# Substitutions in an antibody Fv against acylphosphatase

The target, acylphosphatase (residues unprefixed): MSADLLSVDFEVFGKVQGVFFRKYTQSEAKKLGLVGWVRNTAAGTVQGRVQGPGDQVRQMQEWLKTTGSPQSRIVQAQFTNEQKVQALDFTDFQVVRT

The starting Fv (heavy chain H: and light chain L:, each numbered sequentially): VH: QVQLQQSGPRLVRPSQTLSLTCAISGDSVSTQGLGWSWIRQSPSRGLEWLGRTYFLGGVDNDYAVSVKSRITVNPDTSRNQFTLQLNSVTPEDTALYYCARLINDDPERNIWGQGTLVTVSS VL: QSALTQPASVSGSPGQSITISCTGTSSMVEYLDVVSWYQQHPDKAPKVLLYEVDLRLSGVSSRFSGSKSGNTASLTISGLQAEDQADYHCSSLAPYDGVVFGGGTKLTVL

Computed backbone of the complex, before any changes:
Amino acid sequence: MSADLLSVDFEVFGKVQGVFFRKYTQSEAKKLGLVGWVRNTAAGTVQGRVQGPGDQVRQMQEWLKTTGSPQSRIVQAQFTNEQKVQALDFTDFQVVRT
Amino acid sequence: QVQLQQSGPRLVRPSQTLSLTCAISGDSVSTQGLGWSWIRQSPSRGLEWLGRTYFLGGVDNDYAVSVKSRITVNPDTSRNQFTLQLNSVTPEDTALYYCARLINDDPERNIWGQGTLVTVSS
Amino acid sequence: QSALTQPASVSGSPGQSITISCTGTSSMVEYLDVVSWYQQHPDKAPKVLLYEVDLRLSGVSSRFSGSKSGNTASLTISGLQAEDQADYHCSSLAPYDGVVFGGGTKLTVL
Repeated sequence: MSADLLSVDFEVFGKVQGVFFRKYTQSEAKKLGLVGWVRNTAAGTVQGRVQGPGDQVRQMQEWLKTTGSPQSRIVQAQFTNEQKVQALDFTDFQVVRT
Repeated sequence: QVQLQQSGPRLVRPSQTLSLTCAISGDSVSTQGLGWSWIRQSPSRGLEWLGRTYFLGGVDNDYAVSVKSRITVNPDTSRNQFTLQLNSVTPEDTALYYCARLINDDPERNIWGQGTLVTVSS
Repeated sequence: QSALTQPASVSGSPGQSITISCTGTSSMVEYLDVVSWYQQHPDKAPKVLLYEVDLRLSGVSSRFSGSKSGNTASLTISGLQAEDQADYHCSSLAPYDGVVFGGGTKLTVL
């Protein structure tokens, strides 16, 4: 039995739209073997959901807090709905462009 | 519909400051998470992104290295516009100047101004 | 000055396919899918055809496609038409600041 599967919702504040933040988020999530989605909001933030093995989800959370895309400037990352899940709700990590 | 309307002089003397204005209708310069850019185009250098203002609870600006020492981009929320100031111009600054809302990873939402040809000459 | 390199001109006949190249560094092209392609007709502002290497904007014909290999991104126009005669610019995200454009390619349809 490896680490539990976690699901975490996130919202990232700062200079995060128009700087390929969503594309870099997808790339990082795929590198970590994580699934979920990411989108821009009308409020100028980036939000999404990430799921996968707990250690990898924690690495993704750190990336969302401290790194982001090269031209981004992260003011804050908020995480909610952190919970164990029995199965993944997604098969890949997608950018939502609507 | 969002529209960008440019204004400013078409002739500027060397060593002076080039100033252009971009008026926004149908959107706000202070909308969080949007970048408002200036781009120029000349035969010798092609398209050049010059800089942008990005509203993030306050103003946050990025400038191209080639002009960083001479450029300022300022939003004006009261008039719903943003400006370009380029100091100490030379004839090499002669170009067609565009303002634009550029959302590079969501370009369906891009809007360009009409362009202003600025000549720097004695 | 890490510019993106494009051929200065390309030509083709109606109905043919042509490809325009855009070569940069690994950080500008190979490692990330951030190259965009703009079409510019005379006296008009550039407009985006493709972004993220191969994503077409709505309303852009499927005759326009994008790809990359190593440090080179490519725009391919199939079924060449007279209205495709224009300047084409590639762009990428600069590592620290803004956007970098290629030098541009003039496409002539003969």

Every structure and binding effect below was computed rather than measured.

## Step 1: H:p.Asp105Trp

H:Asp105, in CDR-H3, lay against Gly18 and Phe20, hydrogen-bonded to their backbone, and held Arg22 through a salt bridge and a backbone hydrogen bond. When tryptophan was introduced, predicted binding declined sharply, so the start remained the working design.

No reliable pose emerged. The indole probably could neither fit against this loop nor replace the carboxylate's bonds.

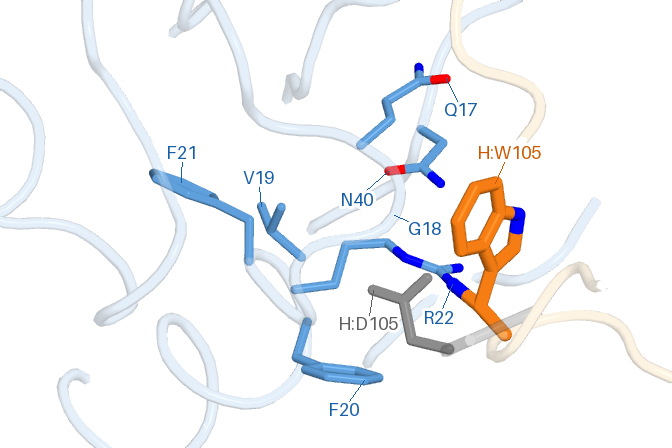
H:p.Asp105Trp beside Gly18, Phe20 and Arg22, with the old side chain gray, the new one orange and target residues blue. In every panel, a dashed line is a polar contact in that particular model; the text follows the consensus of the predictions, so the two can differ.

## Step 2: H:p.Tyr54Met + H:p.Leu56Trp + L:p.Ala94Ser

In CDR-H2, H:Tyr54 touched Lys15 and hydrogen-bonded to the Val16 and Gln17 backbone, while H:Leu56 covered Gly14 and Lys15. L:Ala94, in CDR-L3, made a backbone hydrogen bond to Gln71. Judged against the working design, the trio conferred little change in predicted binding and was not kept.

The tryptophan retained leucine's partners, but methionine and serine only grazed the target. The pose shifted, and H:Asp105 lost its bonds to Gly18 and Phe20. A new salt bridge from H:Asp60 to Lys15 may have compensated.

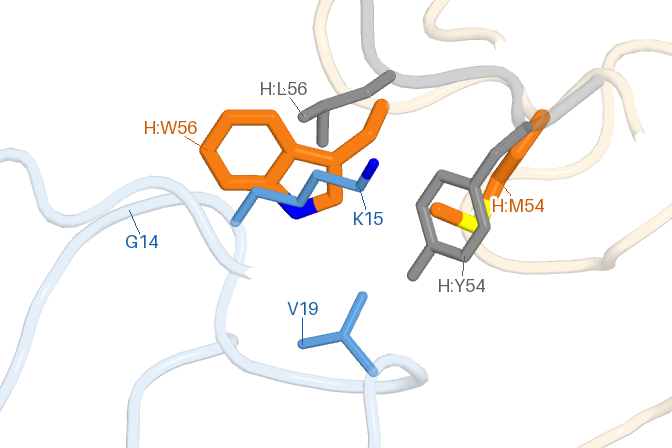
H:p.Tyr54Met + H:p.Leu56Trp near Gly14, Lys15 and Val19, with the old binder superimposed on the new pose.

## Step 3: L:p.Leu93Glu

L:Leu93, in CDR-L3, rested against Phe20. Glutamate here gave a poorer predicted binder than the working design and was dropped.

The complex could not be modelled confidently. With these neighbours, a charge beside the phenyl ring may have cost more in desolvation than it repaid.

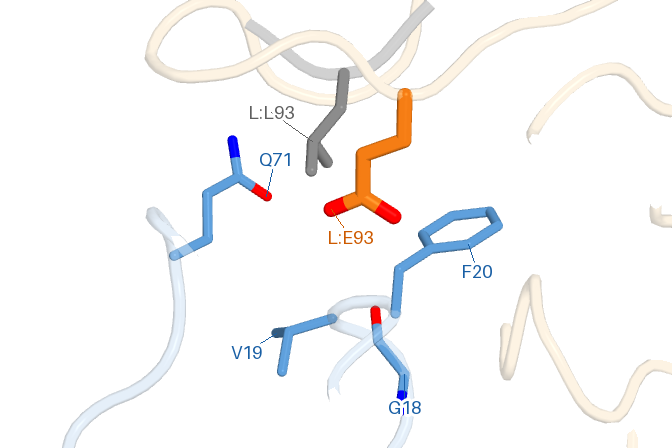
L:p.Leu93Glu beside Phe20 and Gln71.

## Step 4: H:p.Asp105Met

Methionine replaced the aspartate that gripped Gly18, Phe20 and Arg22. The variant was predicted to bind about as well as the working design, which stayed unchanged.

H:Met105 leaned on Phe20, Arg22 and Lys23 in a shifted pose, where H:Arg52 hydrogen-bonded to the Gly18 backbone and H:Tyr54 to Lys15. A flexible, neutral chain apparently allowed an alternative fit that offset the lost bonds.

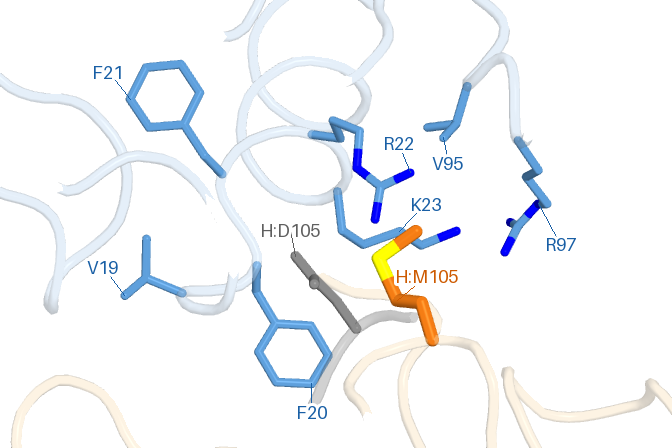
H:p.Asp105Met with Phe20, Arg22 and Lys23.

## Step 5: H:p.Gly35Phe

H:Gly35, in CDR-H1, had no consistent target contact. Phenylalanine was evaluated here, and the result was a tighter predicted binder, which became the working design.

The ring lay against Lys15, Gly18 and Val19, probably filling empty space. H:Asp105 gained a hydrogen bond to the Val19 backbone, although H:Tyr54 lost its bond to Gln17.

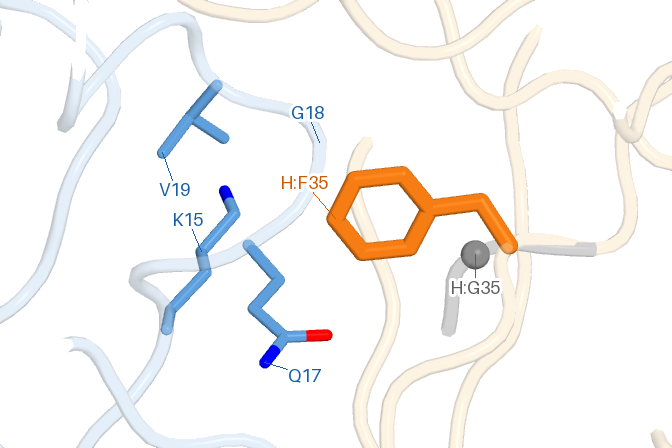
H:p.Gly35Phe beside Lys15, Gly18 and Val19.

## Step 6: H:p.Phe35Leu

Leucine replaced the ring spanning Lys15, Gly18 and Val19. Relative to the working design, predicted binding was about the same, and phenylalanine stayed.

H:Leu35 reached only Gly18, and the H:Asp105 bond to Val19 disappeared. Partial hydrophobic filling, plus a new hydrogen bond from H:Arg52 to Gln71, may have sufficed.

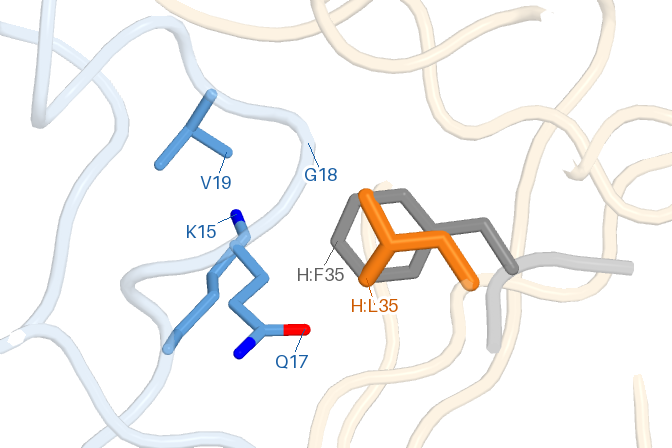
H:p.Phe35Leu near Lys15, Gly18 and Val19.

## Step 7: H:p.Tyr54Asp + H:p.Asp105Ser + L:p.Asp97Gln

H:Tyr54 now touched Lys15 and hydrogen-bonded to Arg73, H:Asp105 held the backbone from Gly18 to Phe20, and L:Asp97 in CDR-L3 formed a salt bridge with Lys15. When all three substitutions went in, computed binding fell steeply, and they were discarded.

There was no dependable pose. Disturbing several polar contacts at once was a plausible cause, but no single substitution could be blamed.

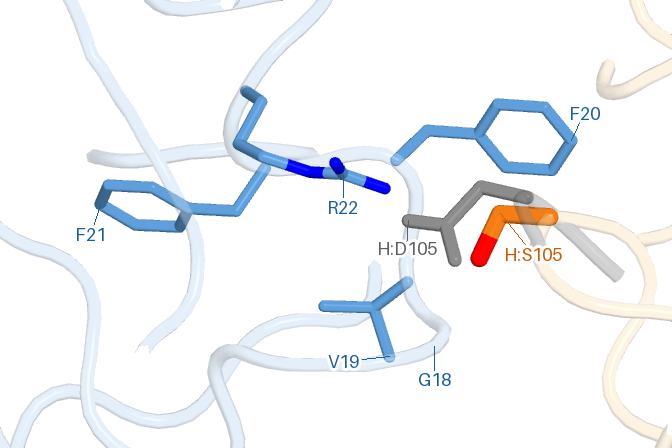
H:p.Asp105Ser beside the target stretch from Gly18 to Arg22.

## Step 8: H:p.Tyr54Thr + L:p.Leu55Tyr + L:p.Tyr96Thr

H:Tyr54 contacted Lys15 and Arg73, L:Leu55 in CDR-L2 touched Arg97, and L:Tyr96 in CDR-L3 made a backbone hydrogen bond to Gln71. Judged against the working design, this set left predicted binding essentially unchanged and was not adopted.

H:Thr54 had no lasting contact, L:Thr96 merely brushed Gln71, and L:Tyr55 still met Arg97. H:Asp60 again picked up Lys15, perhaps covering the losses.

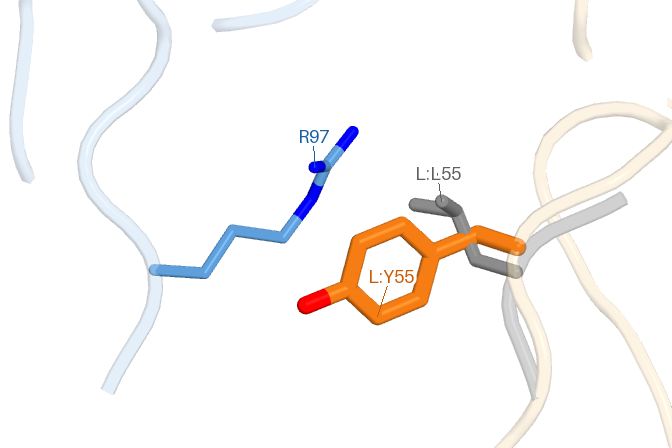
L:p.Leu55Tyr next to Arg97.

## Step 9: L:p.Leu32Arg + L:p.Leu93Val + L:p.Gly98Arg

L:Leu32 in CDR-L1 sat against Tyr24, L:Leu93 against Phe20, and L:Gly98 in CDR-L3 made a backbone hydrogen bond to Gln71. Together, the replacements gave a far poorer predicted binder and were dropped.

No convincing pose was found. Two added arginines facing a basic surface, along with reduced packing on the aromatics, could explain it, though the effects were not separable.

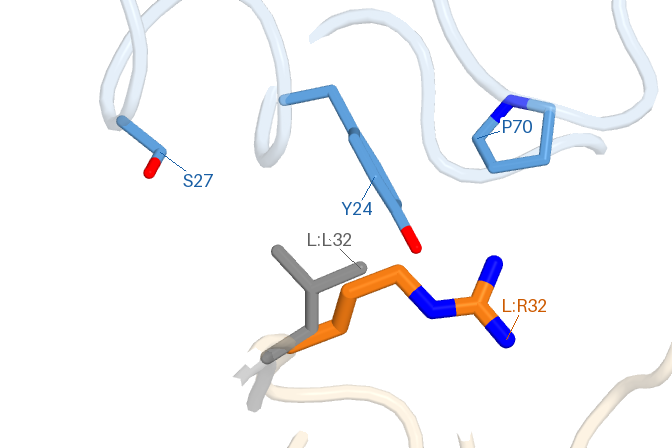
L:p.Leu32Arg near Tyr24, Ser27 and Pro70, with the variant superimposed on the earlier pose.

## Step 10: H:p.Asp105Glu

This substitution added one methylene to the acid bonded to the Gly18, Val19 and Phe20 backbone. The variant was predicted to bind far worse than the working design, so aspartate stayed.

Glutamate still bonded to Gly18 and Phe20 and paired with Arg22, but missed Val19. H:Phe35 lost Lys15 and Val19, and Lys23 switched its salt bridge from L:Asp33 to L:Glu52. The longer acid probably disturbed the close fit, though these contacts only partly explained so large a drop.

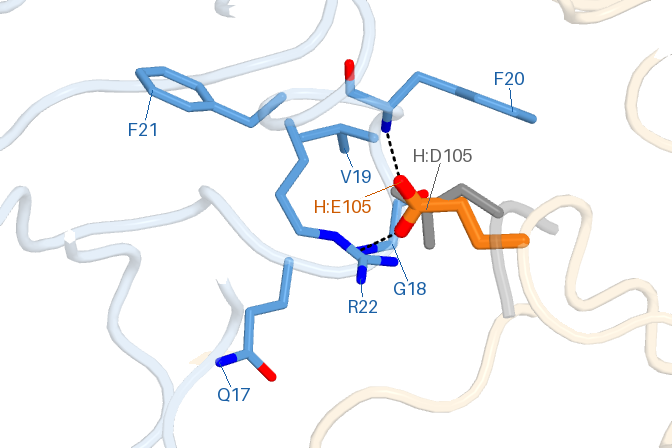
H:p.Asp105Glu with Gly18, Val19, Phe20 and Arg22.

## Step 11: H:p.Asp105Tyr

Tyrosine was evaluated in place of the same loop-binding aspartate. The result was a much looser predicted binder than the working design and was set aside.

As with tryptophan, the pose was uncertain, suggesting that a rigid aromatic could not adapt as methionine had.

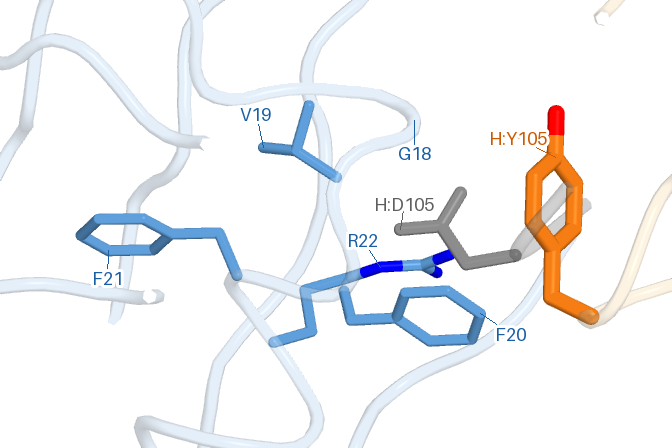
H:p.Asp105Tyr near Gly18, Phe20 and Arg22.

## Step 12: H:p.Phe35Ser

Serine replaced the phenylalanine covering Lys15, Gly18 and Val19. Relative to the working design, it was expected to bind worse and was not kept.

H:Ser35 made no stable contact, H:Asp105 lost its Val19 bond, and L:Asp97 lost its Lys15 salt bridge. Like glycine, serine was probably too small for the space.

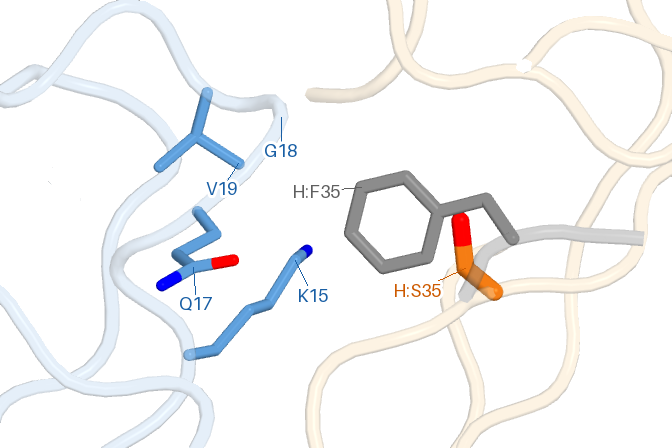
H:p.Phe35Ser with Lys15, Gly18 and Val19.

## Step 13: L:p.Tyr51Phe

L:Tyr51, a framework residue, only skimmed Arg97. When phenylalanine was introduced, predicted binding improved, and the substitution joined H:Phe35 in the working design.

L:Phe51 took over from L:Leu55 in packing against Arg97, and H:Asp105 gained a backbone hydrogen bond to that arginine. Removing the hydroxyl may have let Arg97 settle against the ring.

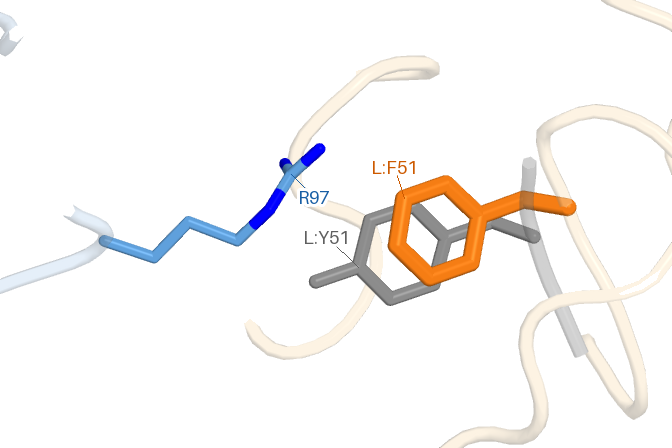
L:p.Tyr51Phe beside Arg97.

## Step 14: H:p.Arg52Leu

H:Arg52, in CDR-H2, held its positive charge close to that of Lys15. Judged against the working design, leucine conferred diminished predicted binding, so arginine stayed.

H:Leu52 had no persistent target contact, and the contacts did not explain why removing an apparent repulsion hurt. Perhaps arginine helped position H:Asp60 and H:Asp62.

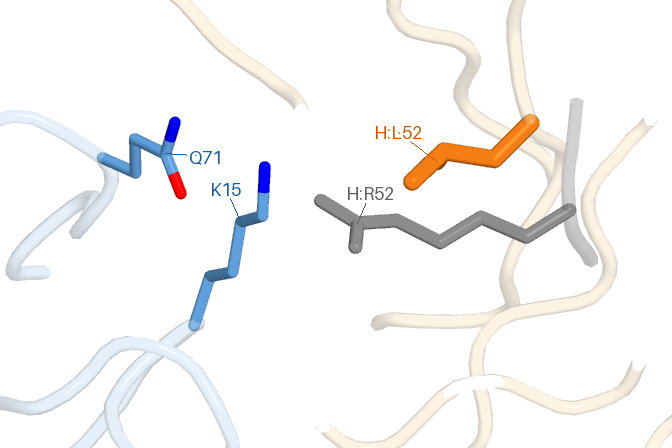
H:p.Arg52Leu near Lys15 and Gln71.

## Step 15: H:p.Asn104Leu + L:p.Leu93Glu + L:p.Gly98Pro

H:Asn104 in CDR-H3 touched Phe20, L:Leu93 touched Phe20 and Gln71, and L:Gly98 made its backbone hydrogen bond to Gln71. The combination gave a far better predicted binder than the working design and was carried forward.

H:Leu104 offered Phe20 a more hydrophobic partner, L:Glu93 lay against Phe20 while hydrogen-bonding to Tyr24, and L:Pro98 rested on Gln71. L:Ala94 lost its Gln71 bond and L:Asp97 its Lys15 salt bridge. Since L:p.Leu93Glu alone had hurt the starting design, its new surroundings may have helped the carboxylate find a partner. No one substitution could be credited.

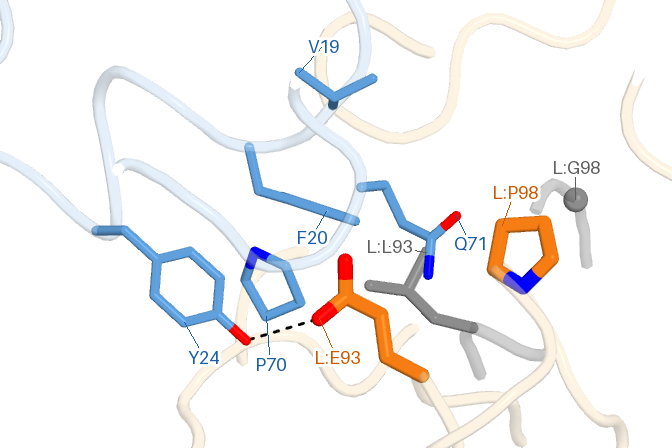
L:p.Leu93Glu + L:p.Gly98Pro with Phe20, Tyr24 and Gln71.

## The resulting design and the target's preferences

The best design carried H:p.Gly35Phe + H:p.Asn104Leu + L:p.Tyr51Phe + L:p.Leu93Glu + L:p.Gly98Pro. Its interface was modelled confidently, and it was predicted to bind far better than the start.

Its sequence: VH: QVQLQQSGPRLVRPSQTLSLTCAISGDSVSTQGLFWSWIRQSPSRGLEWLGRTYFLGGVDNDYAVSVKSRITVNPDTSRNQFTLQLNSVTPEDTALYYCARLILDDPERNIWGQGTLVTVSS VL: QSALTQPASVSGSPGQSITISCTGTSSMVEYLDVVSWYQQHPDKAPKVLLFEVDLRLSGVSSRFSGSKSGNTASLTISGLQAEDQADYHCSSEAPYDPVVFGGGTKLTVL

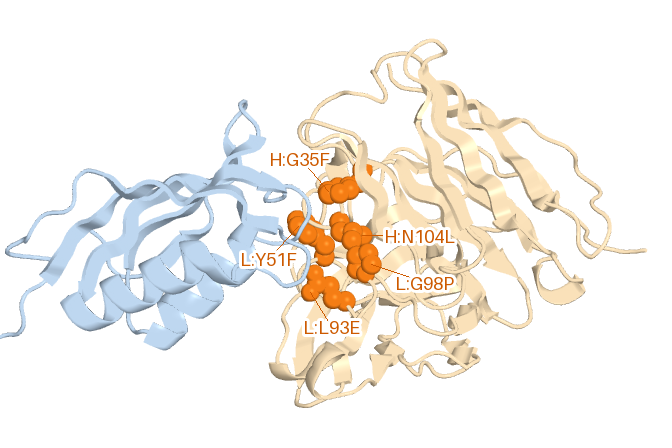
The final complex, with the target pale blue, the binder pale orange and side chains that differ from the start as orange spheres.

The predictions favored a close fit around the target's Gly18–Phe20 loop, with H:Asp105 bonding to its backbone and a sizeable hydrophobe, phenylalanine or leucine, at H:35. They preferred phenylalanine to tyrosine at L:51 against Arg97, and favored H:Leu104, L:Glu93 and L:Pro98 as a set around Phe20, Tyr24 and Gln71. Acids complemented the basic surface, with H:Asp60 meeting Arg73, H:Asp62 meeting Lys15 and L:Glu52 meeting Arg97.

They disfavored aromatics or glutamate at H:105, where only methionine matched aspartate, and did so in a shifted pose. Also predicted to be worth avoiding were very small residues at H:35, leucine in place of H:Arg52, L:Glu93 on its own, and the combinations that stripped several polar contacts or added arginines to the light chain.